# Designing a Minibinder for FliT, Variant by Variant

The target is the flagellar protein FliT from Craterilacuibacter.

Target sequence: MPASDALLRWQAFSALAEAAREAAEREDWALAISLGEQLAALQQDLPAVDTLKLDDAQHATLRLTLLAIQANIEQSRALMGWERDTLSEEMHHLRTSSRVLDAYSKGA

Starting binder: MKKKKKSSEDAEDFIEEAEDFAERVASSDIDDEDELKEWRKIKRRFEREFAEYESDDSDISFEILIIYGKMIGLYQLIDWQDFRKARKLAKEA

Computed backbone of the complex, before any changes:
């Protein structure tokens, strides 16, 4: 595969990672999850890149692309973490209601 | 004495293990809870090992950076599937 074609595939992966992060930022979790699944499918098509055959501009482009992928994935993980915390607080609220019931059960 | 970062041989061994696991994921149903648990162990190990190579972009081998890119697709699938399951359980509770 030519180096330019390989870079385009990595750039398409990067664009999809950005789209998933943007969906997560607006709490469109159904879309974000769907885009995350598309990332996994596209990952299987990501080519090996022989870095010895890249010119300096292609090297710089690939490095920036990989760093952008990292940044968007890290942001998506942080947003998922925030949503998990929110869901955990809802579960804690349910447990607080159960604690009132448990106190009565112990026959205080 | 072992203060130095992991060697290129250690990185190659980890890469081979991760590629073997990726092939298993591609050939099996990722929704299997036992496979997801095994994948989470490999992901956690990869994050720990990769942190030792990640310090400054000039210090990271370009080969390792490309392999990180390949693995992040697999990380994302597992992360998103775990997240989907967590949301489903919370909605059903």
């Amino acid at each position: 595969m030519p180096a330019s074609d390989a870079l385009l595939r990595w750039q398409a992966f990067s664009a999809l990672a950005e789209a998933a992060r943007e969906a997560a930022e607006r709490e469109d979790w159904a879309l974000a999850i769907s885009l995350g699944e598309q990332l996994a499918a596209l990952q299987q098509d990501l080519p090996a890149v022989d870095t010895l055959k890249l010119d300096d501009a292609q090297h710089a482009t690939l490095r920036l692309t990989l760093l952008a992928i990292q940044a968007n994935i890290e942001q998506s993980r942080a947003l998922m973490g925030w949503e998990r915390d929110t869901l955990s607080e809802e579960m804690h609220h349910l447990r607080t209601s159960s604690r009132v019931l448990d106190a009565y059960s112990k026959g205080a | 004495m072992k203060k130095k970062k992991k060697s290129s041989e250690d990185a190659e061994d980890f890469i081979e293990e991760a590629e073997d696991f990726a092939e298993r994921v591609a050939s099996s149903d990722i929704d299997d809870e036992d496979e997801l648990k095994e994948w989470r162990k490999i992901k956690r190990r990869f994050e720990r090992e990769f942190a030792e190579y990640e310090s400054d972009d000039s210090d990271i081998s370009f080969e390792i950076l490309i392999i990180y890119g390949k693995m992040i697709g697999l990380y994302q699938l597992i992360d998103w599937q775990d997240f989907r399951k967590a949301r489903k359980l919370a909605k059903e509770a």

All structures and binding outcomes here are computed predictions, not laboratory measurements.

## L74M, L77P, D79V

Q: Are the binder mutations L74M, L77P and D79V a predicted gain or loss?

A: Seemingly a loss, so the starting design remains the current lead. On its third helix, L74 and L77 meet target Q43 and A40, and D79 forms a salt bridge with target R77. The variant has no reliable placement. Proline may disrupt the helix, and valine cannot pair with a charge.

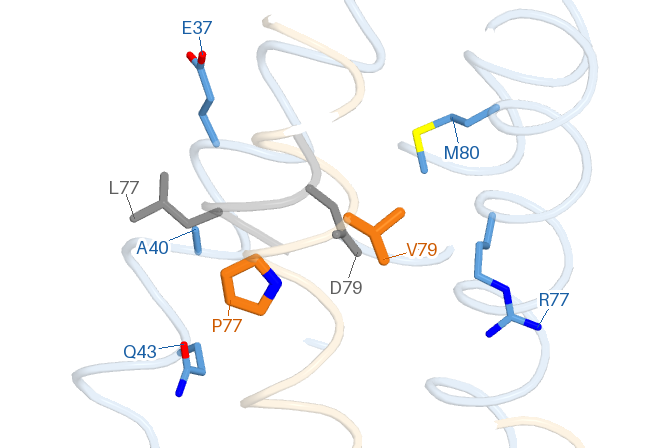
D79V and L77P near target A40 and R77, with old side chains gray, new ones orange and target residues blue. Each close-up shows one of several predicted models, with close polar atoms joined by dashes; the description keeps to bonds found in a majority of the models.

## D57G, L65M, F83M

Q: Is the D57G, L65M, F83M variant predicted to be the better binder?

A: No, predicted worse, with its position uncertain. Loop residue D57 only grazes target R63, but L65 lies against target R63 and L66, and F83 nestles among target W29, I33, M80, E83 and R84. Flexible methionines may fill these sites less well.

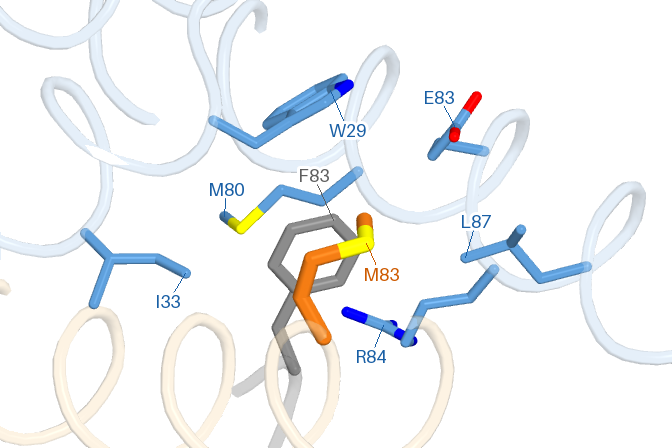
F83M amid target W29, I33, M80, E83, R84 and L87.

## E54K, I66V, G73A

Q: Is the E54K, I66V, G73A variant expected to bind more tightly than the current lead?

A: Yes, more tightly in the prediction, and it becomes the lead. E54K removes a negative charge near target E74. V66 trades target L62 for W10, V49 and L66, while A73 rests against target F13 and Q43, which glycine hardly reached. Binder Y68 and K70 gain hydrogen bonds to target E74 and the L46 backbone, respectively. Any of these changes could contribute.

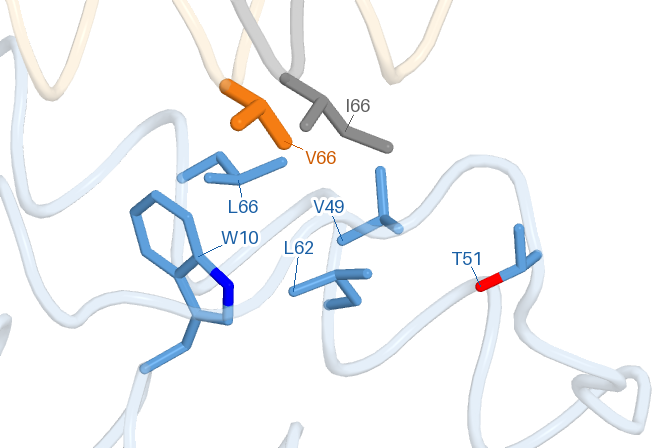
I66V near target W10, V49, L62 and L66.

## K54M, L65R, L77F

Q: Would you expect a gain or a loss from K54M, L65R and L77F?

A: Seemingly a large loss, leaving no dependable pose. K54 only skims target Q70, whereas L65 contacts target R63, L66 and L67. Arginine there plausibly brings repulsion, and phenylalanine at 77 may crowd target A40.

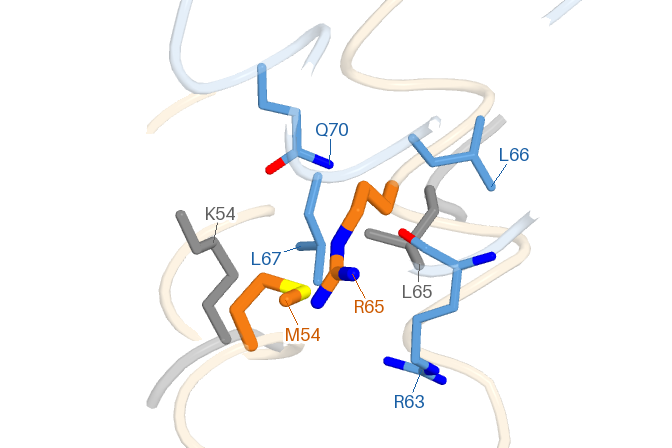
L65R and K54M laid onto the earlier design's pose, near target R63, L66, L67 and Q70.

## K43M, A86K

Q: Do K43M and A86K make a better predicted binder?

A: Yes, predicted better, and both carry forward. K43M takes a positive charge on the second helix away from target R77, probably easing repulsion. K86 lies along target R84, which alanine scarcely met, and binder Y75 gains contact with target R77.

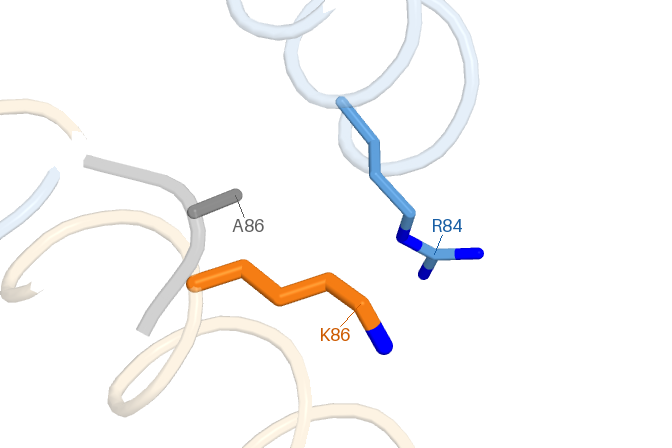
A86K beside target R84.

## E63Q, Q76M, A90L

Q: Should we expect tighter binding from E63Q, Q76M and A90L?

A: No, weaker binding is predicted. Q63 brushes target D50, M76 adds target R77 to its I73 contact, and L90 settles against target L87 and M91. However, binder F50 loses target Q70 and binder W80 loses target G36, which may outweigh the additions.

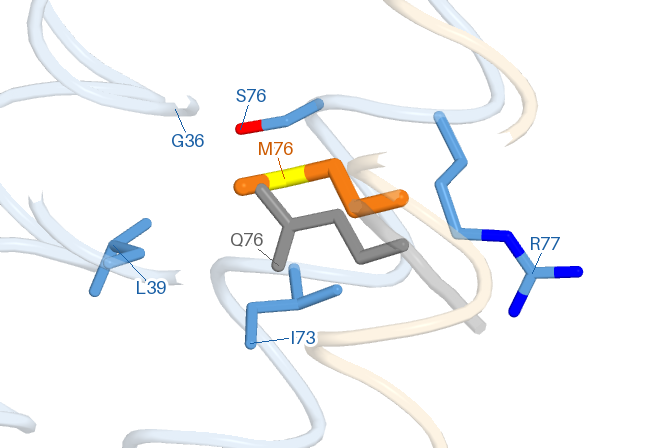
Q76M near target G36, I73 and R77.

## E63Y, V66T, A90D

Q: Is the E63Y, V66T, A90D variant a computed gain or loss?

A: Seemingly a loss, although Y63 reaches target D50 and binder D57 pairs with target R63. T66 keeps target W10, V49 and L66 as neighbors, and D90 still just grazes target L87 and M91. Polar groups may be costly beside these hydrophobic patches.

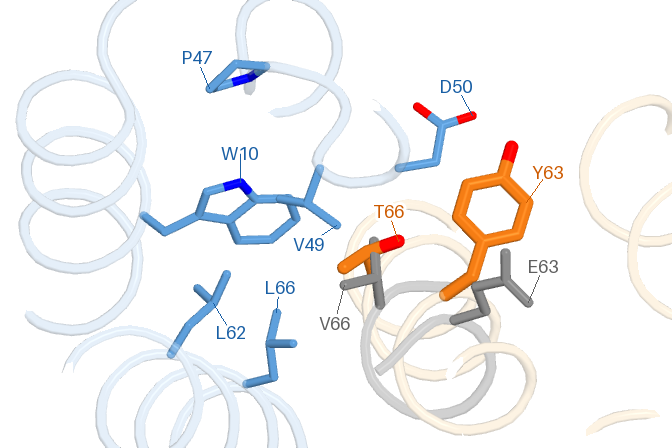
V66T and E63Y near target W10, V49, D50 and L66.

## F50Q, E63P, Q76F

Q: Is the F50Q, E63P, Q76F variant predicted to bind better?

A: No, predicted far worse, and it cannot be placed reliably. In the lead, F50 meets target Q70 and Q76 meets target I73. Both side chains change shape and polarity. E63 has no lasting contact, but proline could distort its helix.

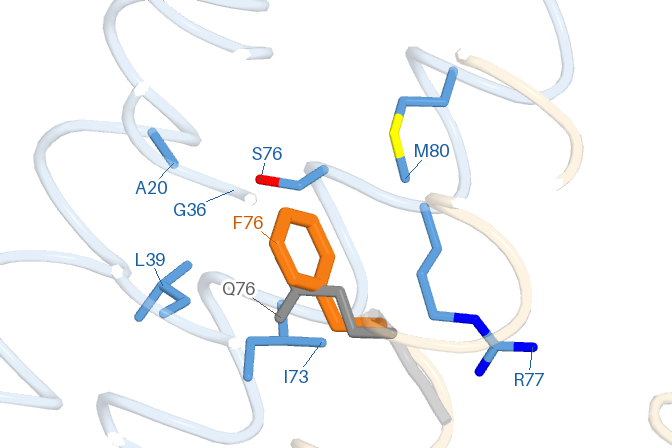
Q76F among target G36, L39, I73 and R77.

## R40K, L65Y

Q: Do R40K and L65Y tighten modelled binding?

A: No, it is predicted to be much weaker, without a trustworthy pose. R40K preserves the positive charge that sits near target R84. Suspicion therefore leans toward tyrosine, perhaps too bulky for leucine's place against target R63, L66 and L67, though it is not tested alone.

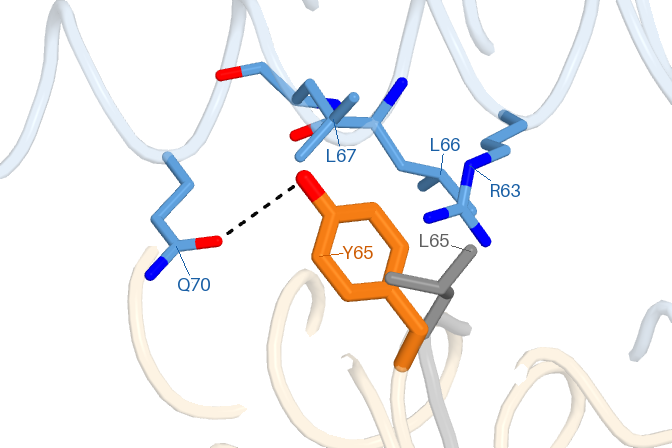
L65Y near target R63, L66, L67 and Q70.

## K70R, L74V, Q76E

Q: Would you predict a gain or a loss for K70R, L74V and Q76E?

A: Seemingly a loss. In this lead K70 only skims target Q43, while R70 hydrogen-bonds to the target's L46 backbone. V74 and E76 retain target Q43 and I73, respectively, but binder K86 leaves target R84. These contacts offer no clear explanation.

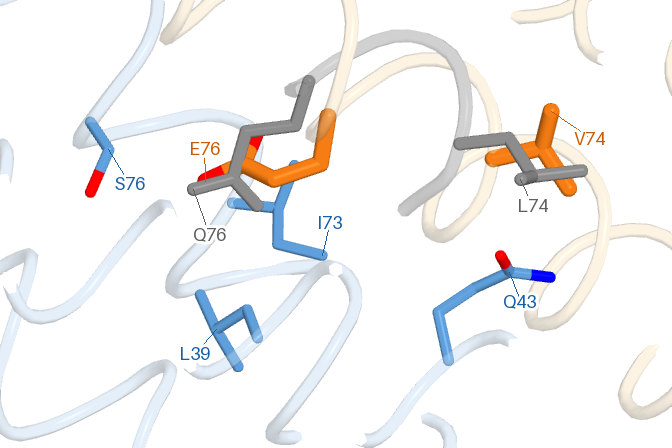
Q76E and L74V near target L39, Q43, I73 and S76.

## D59N, K70Y, Y75R

Q: Do D59N, K70Y and Y75R give the better predicted binder?

A: No, predicted far worse, with no credible placement. D59 and K70 make only glancing contacts in the lead, but Y75 rests on target R77. Arginine there would probably set two positive charges together.

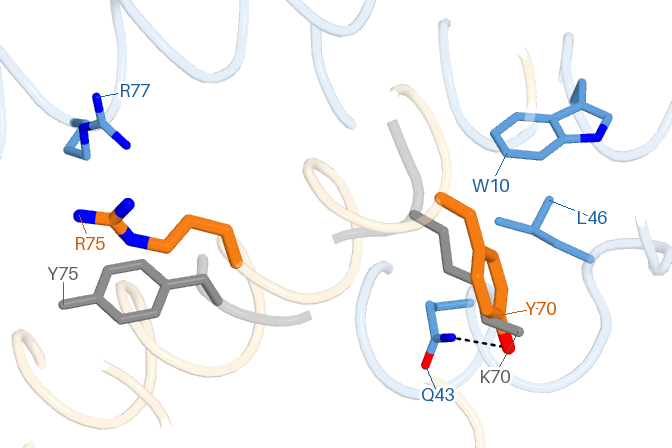
K70Y and Y75R with target W10, Q43, L46 and R77.

## A73L, R84L

Q: Is the A73L, R84L variant expected to hold the target more tightly?

A: No, far less tightly in the prediction. Position 73 shifts from target F13 and Q43 to L39 and A40, suggesting that leucine outgrows alanine's niche. Binder L74 and Q76 also lose contacts. L84 still meets target I33 but forfeits the salt bridge to target E37.

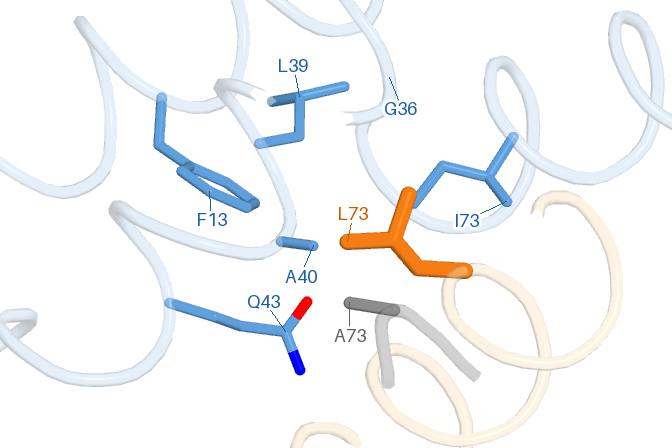
A73L among target F13, L39, A40 and Q43.

## I60L, Y75K

Q: Are I60L and Y75K a modelled gain or loss?

A: Seemingly a large loss. Loop position 60 loses its backbone hydrogen bond to target R63. K75 still lies against target R77, but now brings a like charge, echoing the repulsion suspected for Y75R.

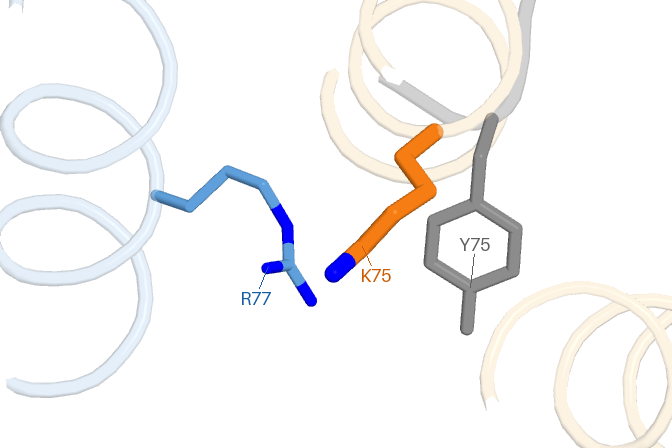
Y75K beside target R77.

## F62L, G69A, L77K

Q: Is the F62L, G69A, L77K variant predicted to be better?

A: Yes, predicted better, and it takes the lead. Binder L62 keeps the contacts with target H59, L62 and R63, and K77 keeps target A40. A69 brushes target W10, L66 and I69 in place of Q70. The contacts explain little, though replacing glycine with alanine may steady the helix.

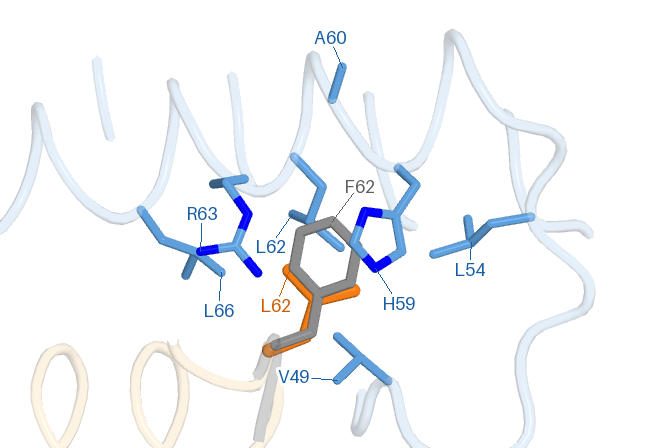
Binder F62L near target H59, L62 and R63.

## W39H, S55D, A90L

Q: Do W39H, S55D and A90L strengthen predicted binding?

A: Yes, tighter binding is predicted, and all three are kept. Positions 39 and 55, on the second helix, have no lasting target contact before or after. Position 90 moves from target M91 to L87, and binder I72 gains target R77. Leucine plausibly suits this hydrophobic patch, but A90L also appears in an earlier losing variant, so its companions matter.

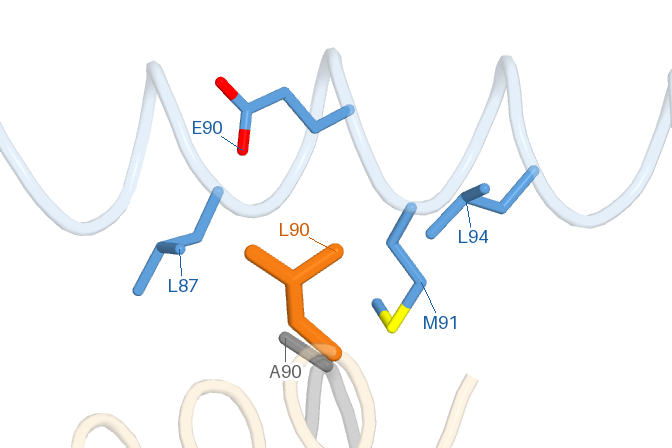
A90L near target L87, E90, M91 and L94.

## F50Y, K70W

Q: Would you expect F50Y and K70W to be a gain or a loss?

A: Seemingly a loss. Y50 adds a hydrogen bond to its existing neighbor, target Q70. In this lead, however, K70 spans target W10, Q43 and L46 and hydrogen-bonds to the L46 backbone. Tryptophan keeps only W10, possibly a poor trade.

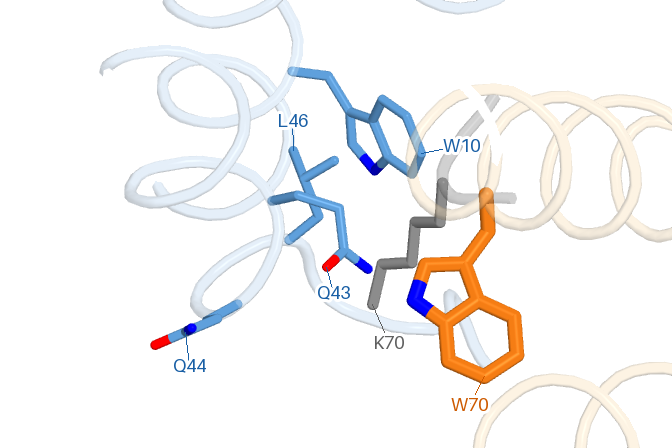
K70W near target W10, Q43, Q44 and L46.

## I72L, K86A, L89H

Q: Is the I72L, K86A, L89H variant predicted to beat the current lead?

A: No, predicted worse. L72 keeps target I73 but exchanges R77 for Q70 and E74. A86 gives up lysine's faint contacts, H89 hardly reaches leucine's partner, target M91, and binder Q76 loses a hydrogen bond to the target's G36 backbone. These losses may add up.

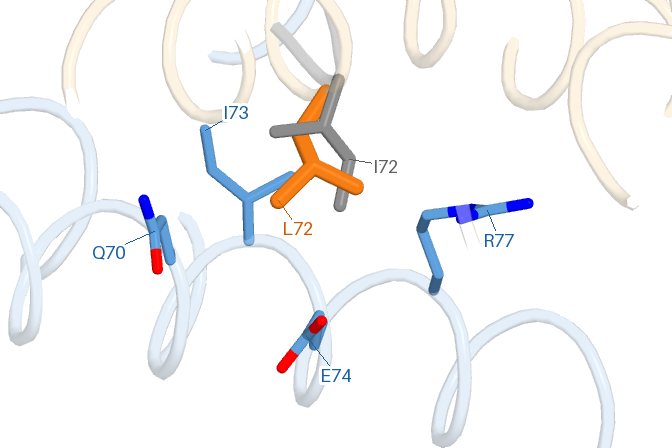
I72L near target Q70, I73, E74 and R77.

## What FliT wants from a binder

The best design carries E54K, I66V, G73A, K43M, A86K, F62L, G69A, L77K, W39H, S55D and A90L, and is predicted to bind far better than the start, with a confidently modelled interface.

Final binder: MKKKKKSSEDAEDFIEEAEDFAERVASSDIDDEDELKEHRKIMRRFEREFAEYKDDDSDISLEILVIYAKMIALYQKIDWQDFRKKRKLLKEA

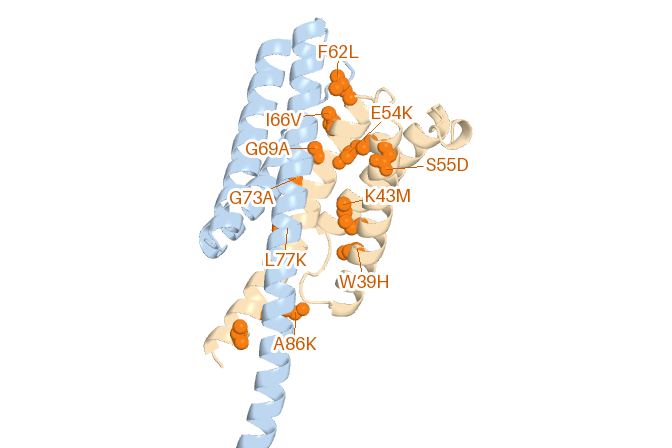
The final complex, with the target pale blue, the binder pale orange and side chains that differ from the start as orange spheres.

Because mutations arrive in groups, individual preferences are inferences. The predictions favor an interface carried by the binder's third helix, with modest hydrophobic side chains at L62, L65, V66 and I72 and small alanines at 69 and 73. Farther along, aromatic W80 and F83 cover target I33 and M80, while L89 and L90 meet target M91 and L87.

Among polar contacts, they favor binder K70 and Q76 bonding to the target backbone, binder E47 and D79 pairing with target R77, and binder R84 pairing with target E37. They disfavor proline in the third helix, bulkier residues at binder positions 65 and 73, aromatic rings at 70, a polar group at 66, and positive charge at 43 or 75, beside target R77.